The site on this HPt domain-containing protein from Colwelliaceae posed a problem of mixed chemistry. Its helices presented leucine, methionine and tyrosine side chains among small or polar neighbours, while an adjoining loop region offered an aspartate and accessible backbone. The binder, a nanobody, had to cover the greasy surface without stranding the polar groups away from water. All structures and outcomes described here came from computation, and none was measured in the laboratory.

Target sequence: MALTQHHHIDLTLINGYLEALDIVVIQQMLDLYIQQSELNLTAINSAVVNADQKTWQEQCHKMKGSAASAGLSQVHQKLILLEKSTEDSEIKAQHLHELRLLNQQAVAAFQQWLKEQ

Starting nanobody: QVQLQESGGGLVQPGGSLRLSCAASGFDVSLTRNSWVRQAPGEGREWVSSIRIRKGGTYYDDSVKGRFTIARDNVKNTLYLLMDSLKSDDTAVYYCTTKVFDFDQFGLIEVWGQGTQVTVSS

Predicted complex (target, then binder):
């Protein structure tokens, strides 16, 4: 039982994937999530700089979906809160910084959990 | 583009044999748990057999144990169900099914073939 990772990772979801899929597929899923989330975060940063509410919402929505499906519970919850925020750019920039840190922590926890399997 | 396609069904006398095939495309059958499920007219779907990914083996419903064999050919990316000593109660549409991770939808999806009819009749 990987007790130290359950905070960042929906282990019920991920263990459900492992019932149907080889761990190689789970690693492939995480690799794609990492790549896509960096694209999302870059676009979100541009949206903050340009005060582009449409891009902010679209990219938060996309990242929210992939975070949920990858089982990154805290990243998912943060994006639920952020997606439709109309706060000013200073506050959005702070949220983005927090989101980046949370995403890094969640990915690291998931990678460590995969190594222990 | 993930697809499963069954073949090999037909009409057979009691005690006869058939081999069902399930050709997979768009994913690697060796990286997924694969199953056969059957459905007789007017009845619910009934699990028949599964083959697991790693050190797991083959599993069978009690009604088919010893008569049916599930197998996988990783080179052909194809699942098989070898059916021996067929009985009238085995008459059904047989489906292969699996779950795959859909990288476009970024989620787990359940995939079914169209089914192949097996009829055991004298």
């Amino acid at each position: 039982m990987a007790l130290t990772q359950h905070h960042h990772i929906d282990l019920t979801l991920i263990n459900g994937y492992l019932e149907a899929l080889d761990i190689v597929v789970i690693q492939q899923m995480l690799d794609l999530y990492i790549q896509q989330s960096e694209l999302n975060l870059t676009a979100i940063n541009s949206a903050v700089v340009n005060a582009d509410q449409k891009t902010w919402q679209e990219q938060c929505h996309k990242m929210k979906g992939s975070a949920a499906s990858a089982g990154l519970s805290q990243v998912h919850q943060k994006l639920i809160l952020l997606e439709k925020s109309t706060e000013d750019s200073e506050i959005k920039a702070q949220h983005l910084h927090e989101l980046r840190l949370l995403n890094q922590q969640a990915v690291a926890a998931f990678q460590q959990w995969l190594k222990e399997q | 583009q993930v697809q499963l396609q069954e073949s090999g069904g037909g009409l057979v006398q009691p005690g006869g044999s058939l081999r069902l095939s399930c050709a997979a495309s768009g994913f690697d059958v060796s990286l997924t748990r694969n199953s056969w499920v059957r459905q007789a007219p007017g009845e619910g779907r009934e699990w028949v057999s599964s083959i697991r990914i790693r050190k797991g083996g083959t599993y069978y419903d009690d009604s088919v144990k010893g008569r049916f064999t599930i197998a996988r050919d990783n080179v052909k990316n194809t699942l098989y169900l070898l059916m021996d000593s067929l009985k009238s109660d085995d008459t059904a549409v047989y489906y292969c099914t699996t779950k795959v991770f859909d990288f476009d939808q970024f989620g787990l999806i359940e995939v079914w073939g169209q089914g192949t009819q097996v009829t055991v009749s004298s």

Residues are numbered sequentially along each chain, not by an antibody scheme. At the start, the nanobody's CDR1 and CDR2 loops met the target around Ala20, Leu21 and Asp22, while CDR3 laid its Phe101, Phe103 and Phe106 against the helices. Every swap was made in the nanobody, and each trial was compared with its parent, the best design up to that point.

## Trial 1: Thr58Ile

Thr58, in CDR2, had no lasting contact with the target. With isoleucine in its place, computed binding was essentially unchanged, and the parent was retained. The new side chain found no steady partner either, which probably explains why losing the hydroxyl mattered so little.

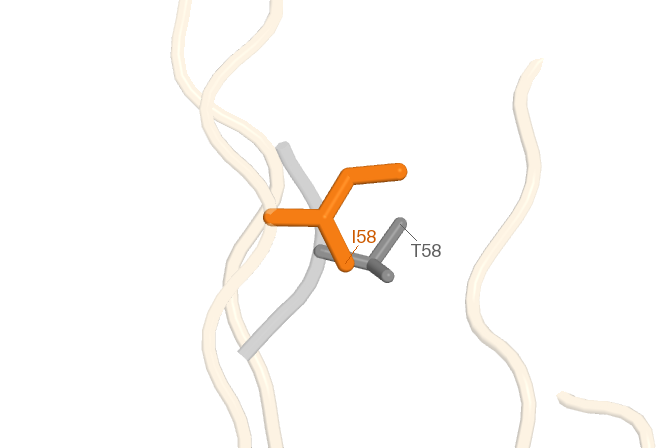
Thr58Ile is shown with the old side chain gray and the new one orange; target residues, blue in close-ups, are too distant to appear here. These views use one predicted model apiece and draw its polar contacts as dashes; the text follows the consensus of the predictions, so the two can differ.

## Trial 2: Leu31Arg

Leu31 of CDR1 lay against target Asp22 and Val25 and shared a backbone hydrogen bond with Asp22. The arginine variant was predicted to bind more weakly and was dropped. It kept the hydrogen bond and added a salt bridge to Asp22, but touched target Val24 in place of Val25. The ion pair may not have repaid the loss of leucine's packing, especially as nanobody Arg54 already paired with that aspartate.

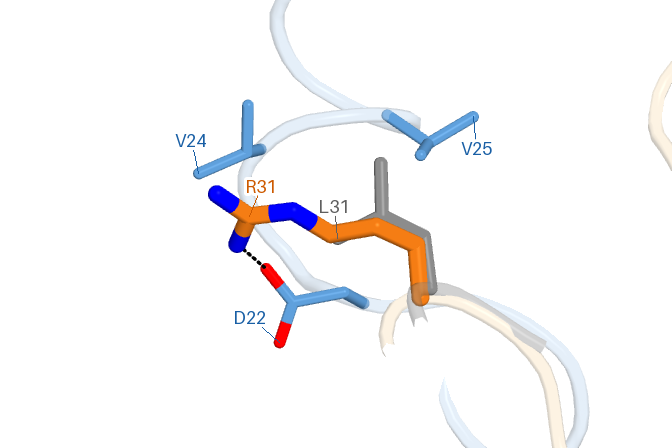
Leu31Arg is shown beside target Asp22, Val24 and Val25.

## Trial 3: Phe106Val

Phe106 of CDR3 nestled among target Met29, Leu32, Tyr33, Ser66, Ser69 and Ala70, with its backbone hydrogen-bonded to Ser69. Computed binding went down with valine, so phenylalanine stayed. Only the packing and hydrogen bond with Ser69 survived, suggesting that valine was too short to fill this hollow.

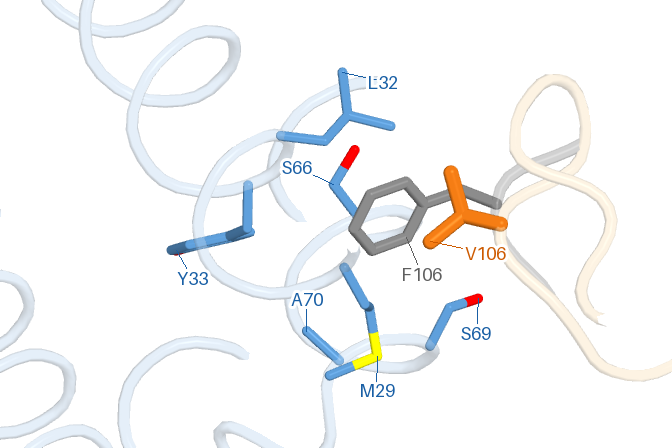
Phe106Val is shown among target Met29, Leu32, Tyr33, Ser66, Ser69 and Ala70.

## Trial 4: Phe103Leu

Phe103, also in CDR3, covered target Gln28, Met29 and Leu32. Swapping it for leucine weakened predicted binding, and the parent stood. Leucine reached only Leu32. Hydrophobic character alone was apparently insufficient where a broad ring had spanned neighbouring turns of a helix.

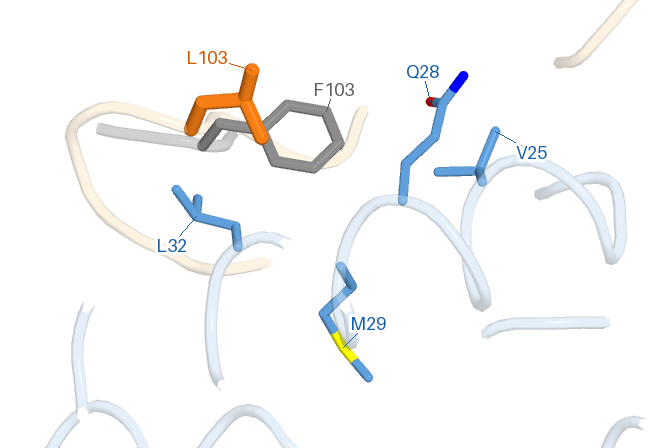
Phe103Leu is shown against target Val25, Gln28, Met29 and Leu32.

## Trial 5: Arg33Phe

Arg33 of CDR1 held target Ala20 through a hydrogen bond between their backbones. With phenylalanine, the nanobody was predicted to bind more weakly, and the swap was discarded. The bond persisted and the ring rested on Ala20, but the salt bridge from nanobody Arg54 to target Asp22 disappeared. The added packing seemingly counted for less than what arginine had supplied.

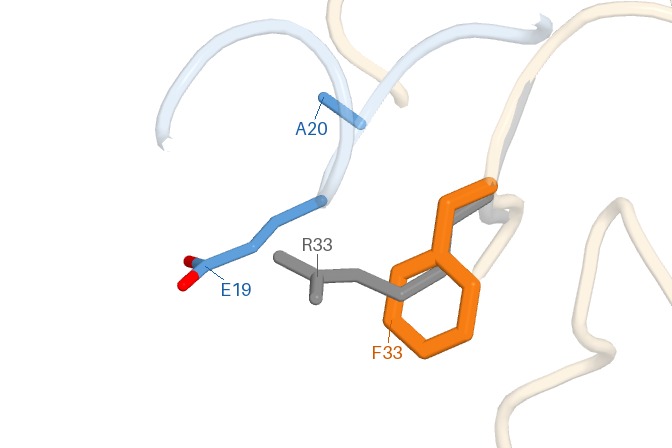
Arg33Phe is shown near target Glu19 and Ala20.

## Trial 6: Arg33Tyr

The same arginine, with its backbone link to target Ala20, was next replaced by tyrosine. Computed binding fell, leaving arginine in place. Tyrosine made the same contacts as phenylalanine but spared the Arg54 salt bridge, so losing that bridge could not explain both results. A flexible, positive side chain may simply suit the neighbourhood of target Glu19 better than a ring.

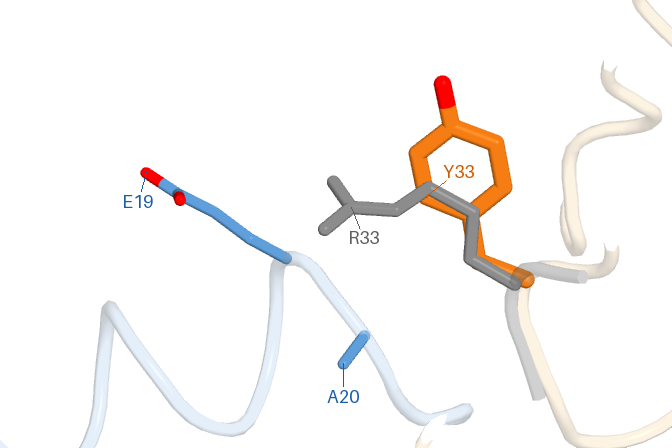
Arg33Tyr is shown near target Glu19 and Ala20.

## Trial 7: Phe101Val

Phe101 of CDR3 sat on a hydrophobic patch formed by target Tyr17, Leu21 and Met29. The valine variant was predicted to bind far more weakly and was rejected. No reliable bound arrangement emerged, so its contacts could not be read. The ring probably served as an anchor that a small, branched side chain could not replace.

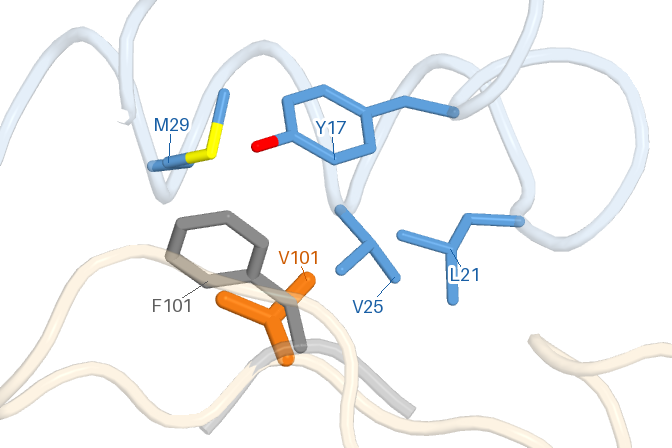
Phe101Val is shown with target Tyr17, Leu21, Val25 and Met29.

## Trial 8: Val100Thr, Phe101Tyr and Phe103Ile

In the parent's CDR3, Val100 grazed target Leu21, Phe101 met target Tyr17, Leu21 and Met29, and Phe103 covered target Gln28, Met29 and Leu32. Together the swaps lowered computed binding, and none was kept. Thr100 still grazed Leu21, Tyr101 traded Tyr17 and Leu21 for Leu32, and Ile103 reached only Leu32. Nanobody Phe106 gained target Gln36 but lost packing with Met29 and Ser69, while nanobody Lys99 left target Ala20. The loop appeared to have settled less snugly, though no single swap could be blamed.

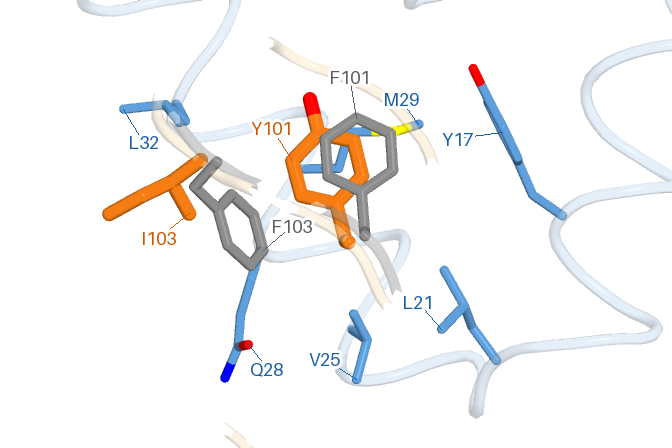
Phe101Tyr and Phe103Ile are shown with target Tyr17, Leu21, Gln28, Met29 and Leu32.

## Trial 9: Phe106Trp

Phe106 occupied the hollow between target Met29, Leu32 and Tyr33 on one side and Ser66, Ser69 and Ala70 on the other. With tryptophan, computed binding went up, and this design became the parent. The indole gave up Ala70 but kept the other contacts and reached target Gln36, adding packing and a hydrogen bond. Nanobody Leu31 also picked up target Val24. A larger ring bearing an NH donor plausibly suited a greasy hollow with a polar rim.

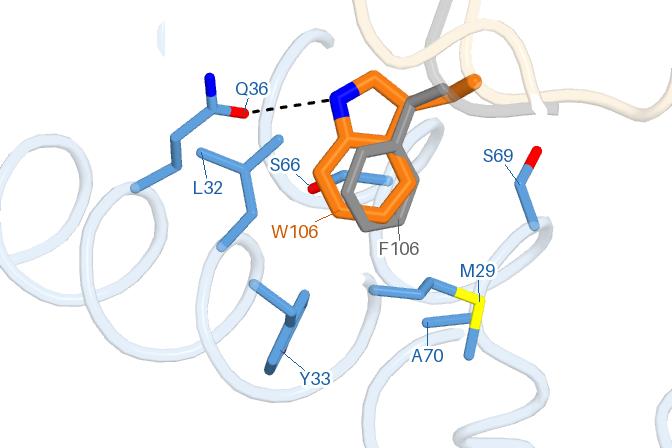
Phe106Trp is shown among target Met29, Leu32, Tyr33, Gln36 and Ser69.

## Trial 10: Leu31Arg, Arg54Tyr and Trp106Tyr

Leu31 now touched target Asp22, Val24 and Val25, Arg54 of CDR2 formed the salt bridge with Asp22, and Trp106 filled the hollow beside target Gln36. The triple variant was predicted to bind much more weakly and went no further. It gave no trustworthy model of the complex. Leu31Arg had already been unfavourable alone, and tyrosine could not preserve Arg54's ion pair, but each swap's share of the loss remained unknown.

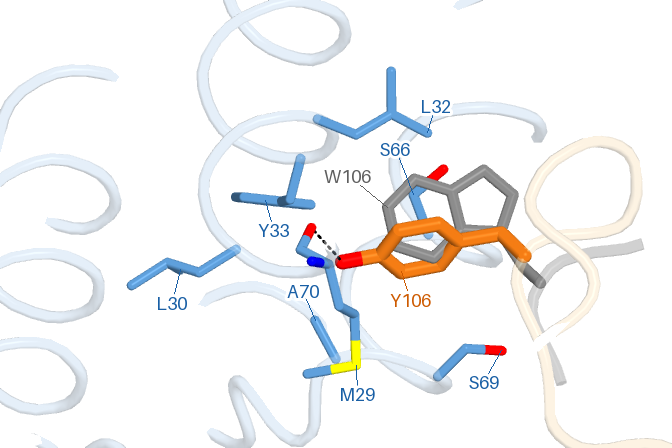
Trp106Tyr is shown among target Met29, Leu32, Tyr33, Ser66 and Ser69.

## Trial 11: Arg54Trp, Lys99Arg and Phe103Trp

Arg54 paired with target Asp22, Lys99 of CDR3 leaned on target Ala20, and Phe103 spanned target Gln28, Met29 and Leu32. Computed binding dropped sharply, and the parent was retained.

Trp54 touched target Leu18, Asp22, Ile23 and Gln117, Arg99 stayed on Ala20, and Trp103 added target Val25. Nanobody Arg33 and Leu108 gained packing with Ala20, and nanobody Arg52 hydrogen-bonded to the Leu18 backbone. However, the salt bridge was gone, nanobody Ile53 lost Leu21 and Asp22, and Leu31 lost target Val24. The disturbed grip on the target's loop may have outweighed all the new contacts.

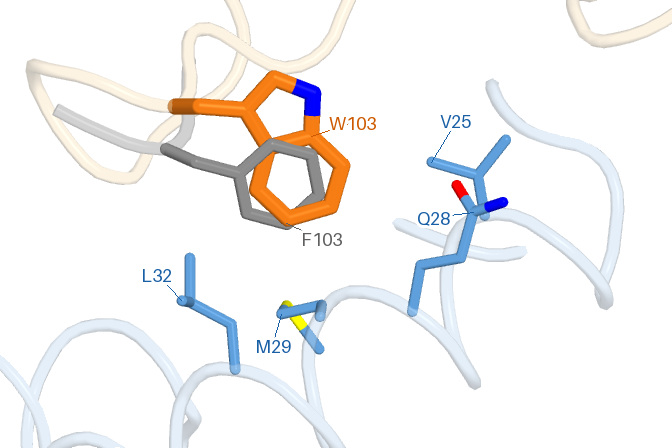
Phe103Trp is shown against target Val25, Gln28, Met29 and Leu32.

## Trial 12: Ile53Phe

In this parent, Ile53 of CDR2 rested on target Leu21 and Asp22. The phenylalanine variant was predicted to bind more tightly, and the swap was carried forward alongside Trp106. The ring kept both contacts and extended to target Ala20, probably because its flat face covered this stretch more fully.

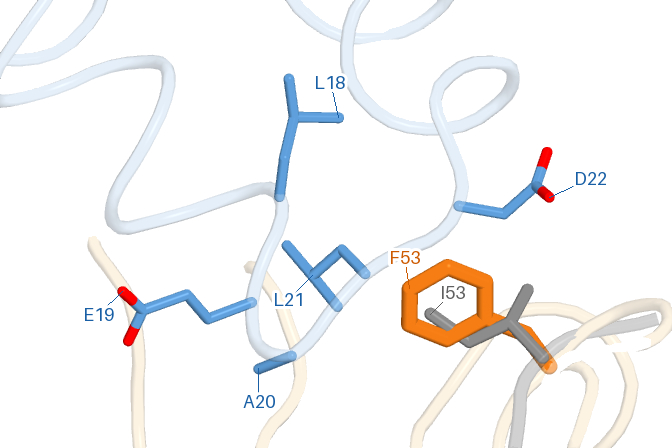
Ile53Phe is shown beside target Leu18, Glu19, Ala20, Leu21 and Asp22.

## Trial 13: Phe53His, Phe103Asn and Trp106Val

Phe53 covered target Ala20 through Asp22, Phe103 lay across target Gln28, Met29 and Leu32, and Trp106 filled the hollow. Replacing all three sent computed binding steeply down, and the set was discarded. His53 lost Ala20, Asn103 made no stable contact, and Val106 merely brushed target Ser69. Nanobody Leu31 also lost target Val24. The combined loss of nonpolar surface was the likely cause.

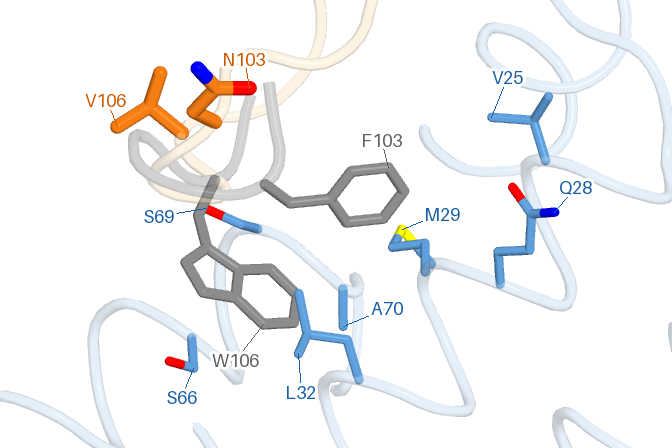
Trp106Val and Phe103Asn are shown with target Gln28, Met29, Leu32, Ser66 and Ser69.

## Trial 14: Trp106Phe

Trp106 contacted target Met29, Leu32, Tyr33, Ser66 and Ser69 and hydrogen-bonded to target Gln36. Returning to phenylalanine weakened predicted binding, so tryptophan stayed. The smaller ring regained target Ala70 but lost the Gln36 bond, supporting the idea that the indole's reach and donor group helped in this setting.

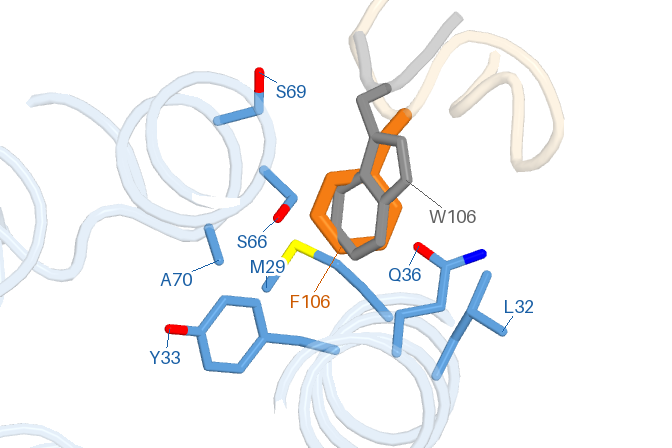
Trp106Phe is shown among target Met29, Leu32, Tyr33, Gln36 and Ala70.

## Trial 15: Thr32Val, Thr58Ile and Trp106Phe

Thr32 of CDR1 only skimmed target Ala20 and Leu21, Thr58 had no steady partner, and Trp106 linked the hollow to target Gln36. Computed binding declined, and the parent stood. Val32 and Ile58 remained as peripheral as the threonines, while Phe106 again exchanged the Gln36 bond for contact with target Ala70. Trp106Phe could account for the decline, given its effect alone, and the other swaps did not rescue it.

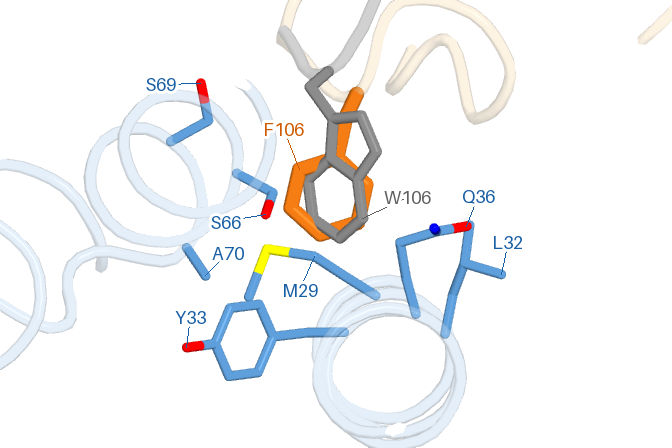
Trp106Phe is shown with target Tyr33, Gln36, Ser66, Ser69 and Ala70.

## Trial 16: Phe101Trp

Phe101 touched target Tyr17 and Met29 in this parent. Tryptophan left computed binding about level and was not adopted. It added contacts with target Leu21 and Ser69, but nanobody Trp106 lost its hydrogen bond to target Gln36. The gain and the loss may have cancelled.

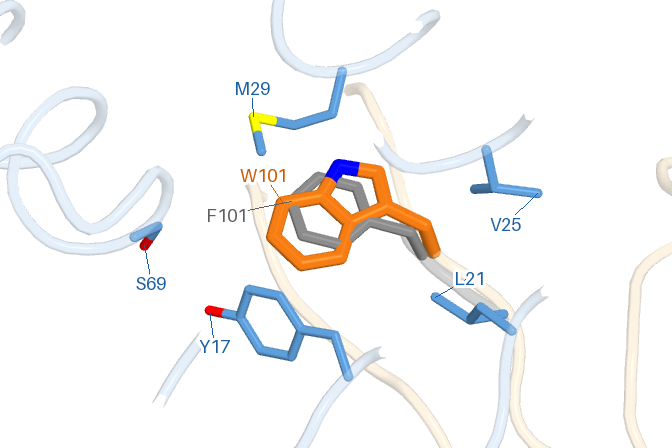
Phe101Trp is shown with target Tyr17, Leu21, Val25, Met29 and Ser69.

## Trial 17: Phe101Trp, Trp106Phe and Gly107Glu

Phe101 lay on target Tyr17 and Met29, Trp106 held the hollow and target Gln36, and neighbouring Gly107 had no persistent contact. This combination was predicted to bind more tightly and became the parent. Trp101 again added target Leu21 and Ser69, while Phe106 regained target Ala70 without the Gln36 bond. Glu107 found no steady partner, and nanobody Leu31 lost target Val24.

Since both rings touched Met29 and Ser69, one tryptophan may have fitted this shared surface better than two. Gly107Glu was never tested alone, however, and the contacts did not reveal its role.

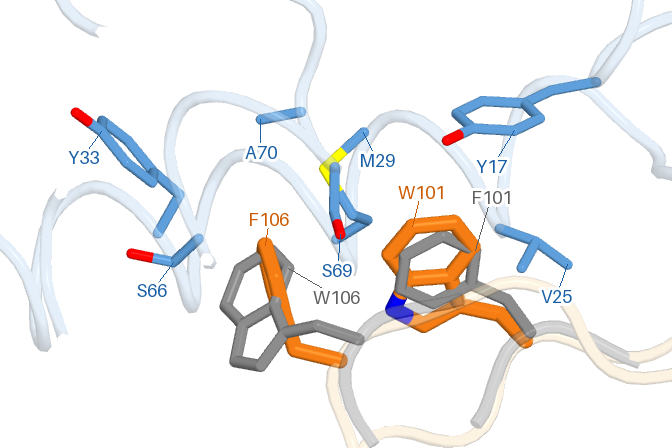
Trp106Phe and Phe101Trp are shown with target Tyr17, Met29, Tyr33, Ser69 and Ala70.

## What the predictions favored

The design from trial 17 was the best overall and was predicted to bind far more tightly than the start. It carried Ile53Phe, Phe101Trp and Gly107Glu, with position 106 back at phenylalanine.

Final nanobody: QVQLQESGGGLVQPGGSLRLSCAASGFDVSLTRNSWVRQAPGEGREWVSSIRFRKGGTYYDDSVKGRFTIARDNVKNTLYLLMDSLKSDDTAVYYCTTKVWDFDQFELIEVWGQGTQVTVSS

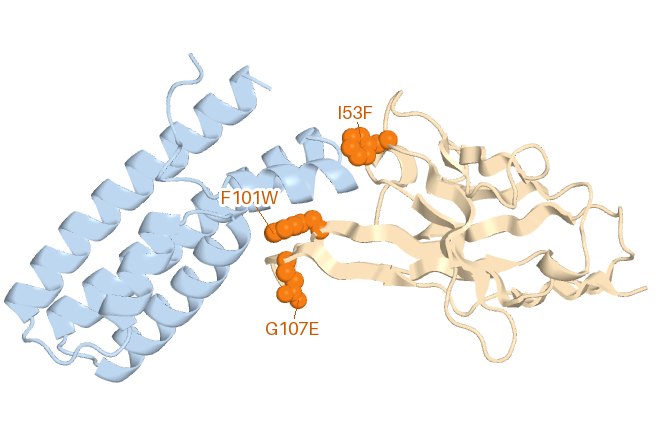
The final complex is shown with the target pale blue, the nanobody pale orange and the side chains that differ from the start as orange spheres.

Against the helices, the predictions favored aromatic side chains at nanobody positions 101, 103 and 106. Phenylalanine served at 103, while 101 and 106 did best with one tryptophan and one phenylalanine between them. Trp106 was preferred alongside Phe101, but the best design combined Trp101 and Phe106 with Glu107. Smaller aliphatic replacements lowered computed binding at all three positions, most severely at 101.

Around the target's loop, the predictions favored leucine at nanobody position 31, phenylalanine at 53 and arginine at 33, with the backbones of 31 and 33 bonded to target Asp22 and Ala20. Arg54 and its salt bridge to Asp22 appeared worth keeping, although it was replaced only in combinations. The changes to avoid were shrinking the CDR3 rings, putting arginine at 31, and placing phenylalanine or tyrosine at 33.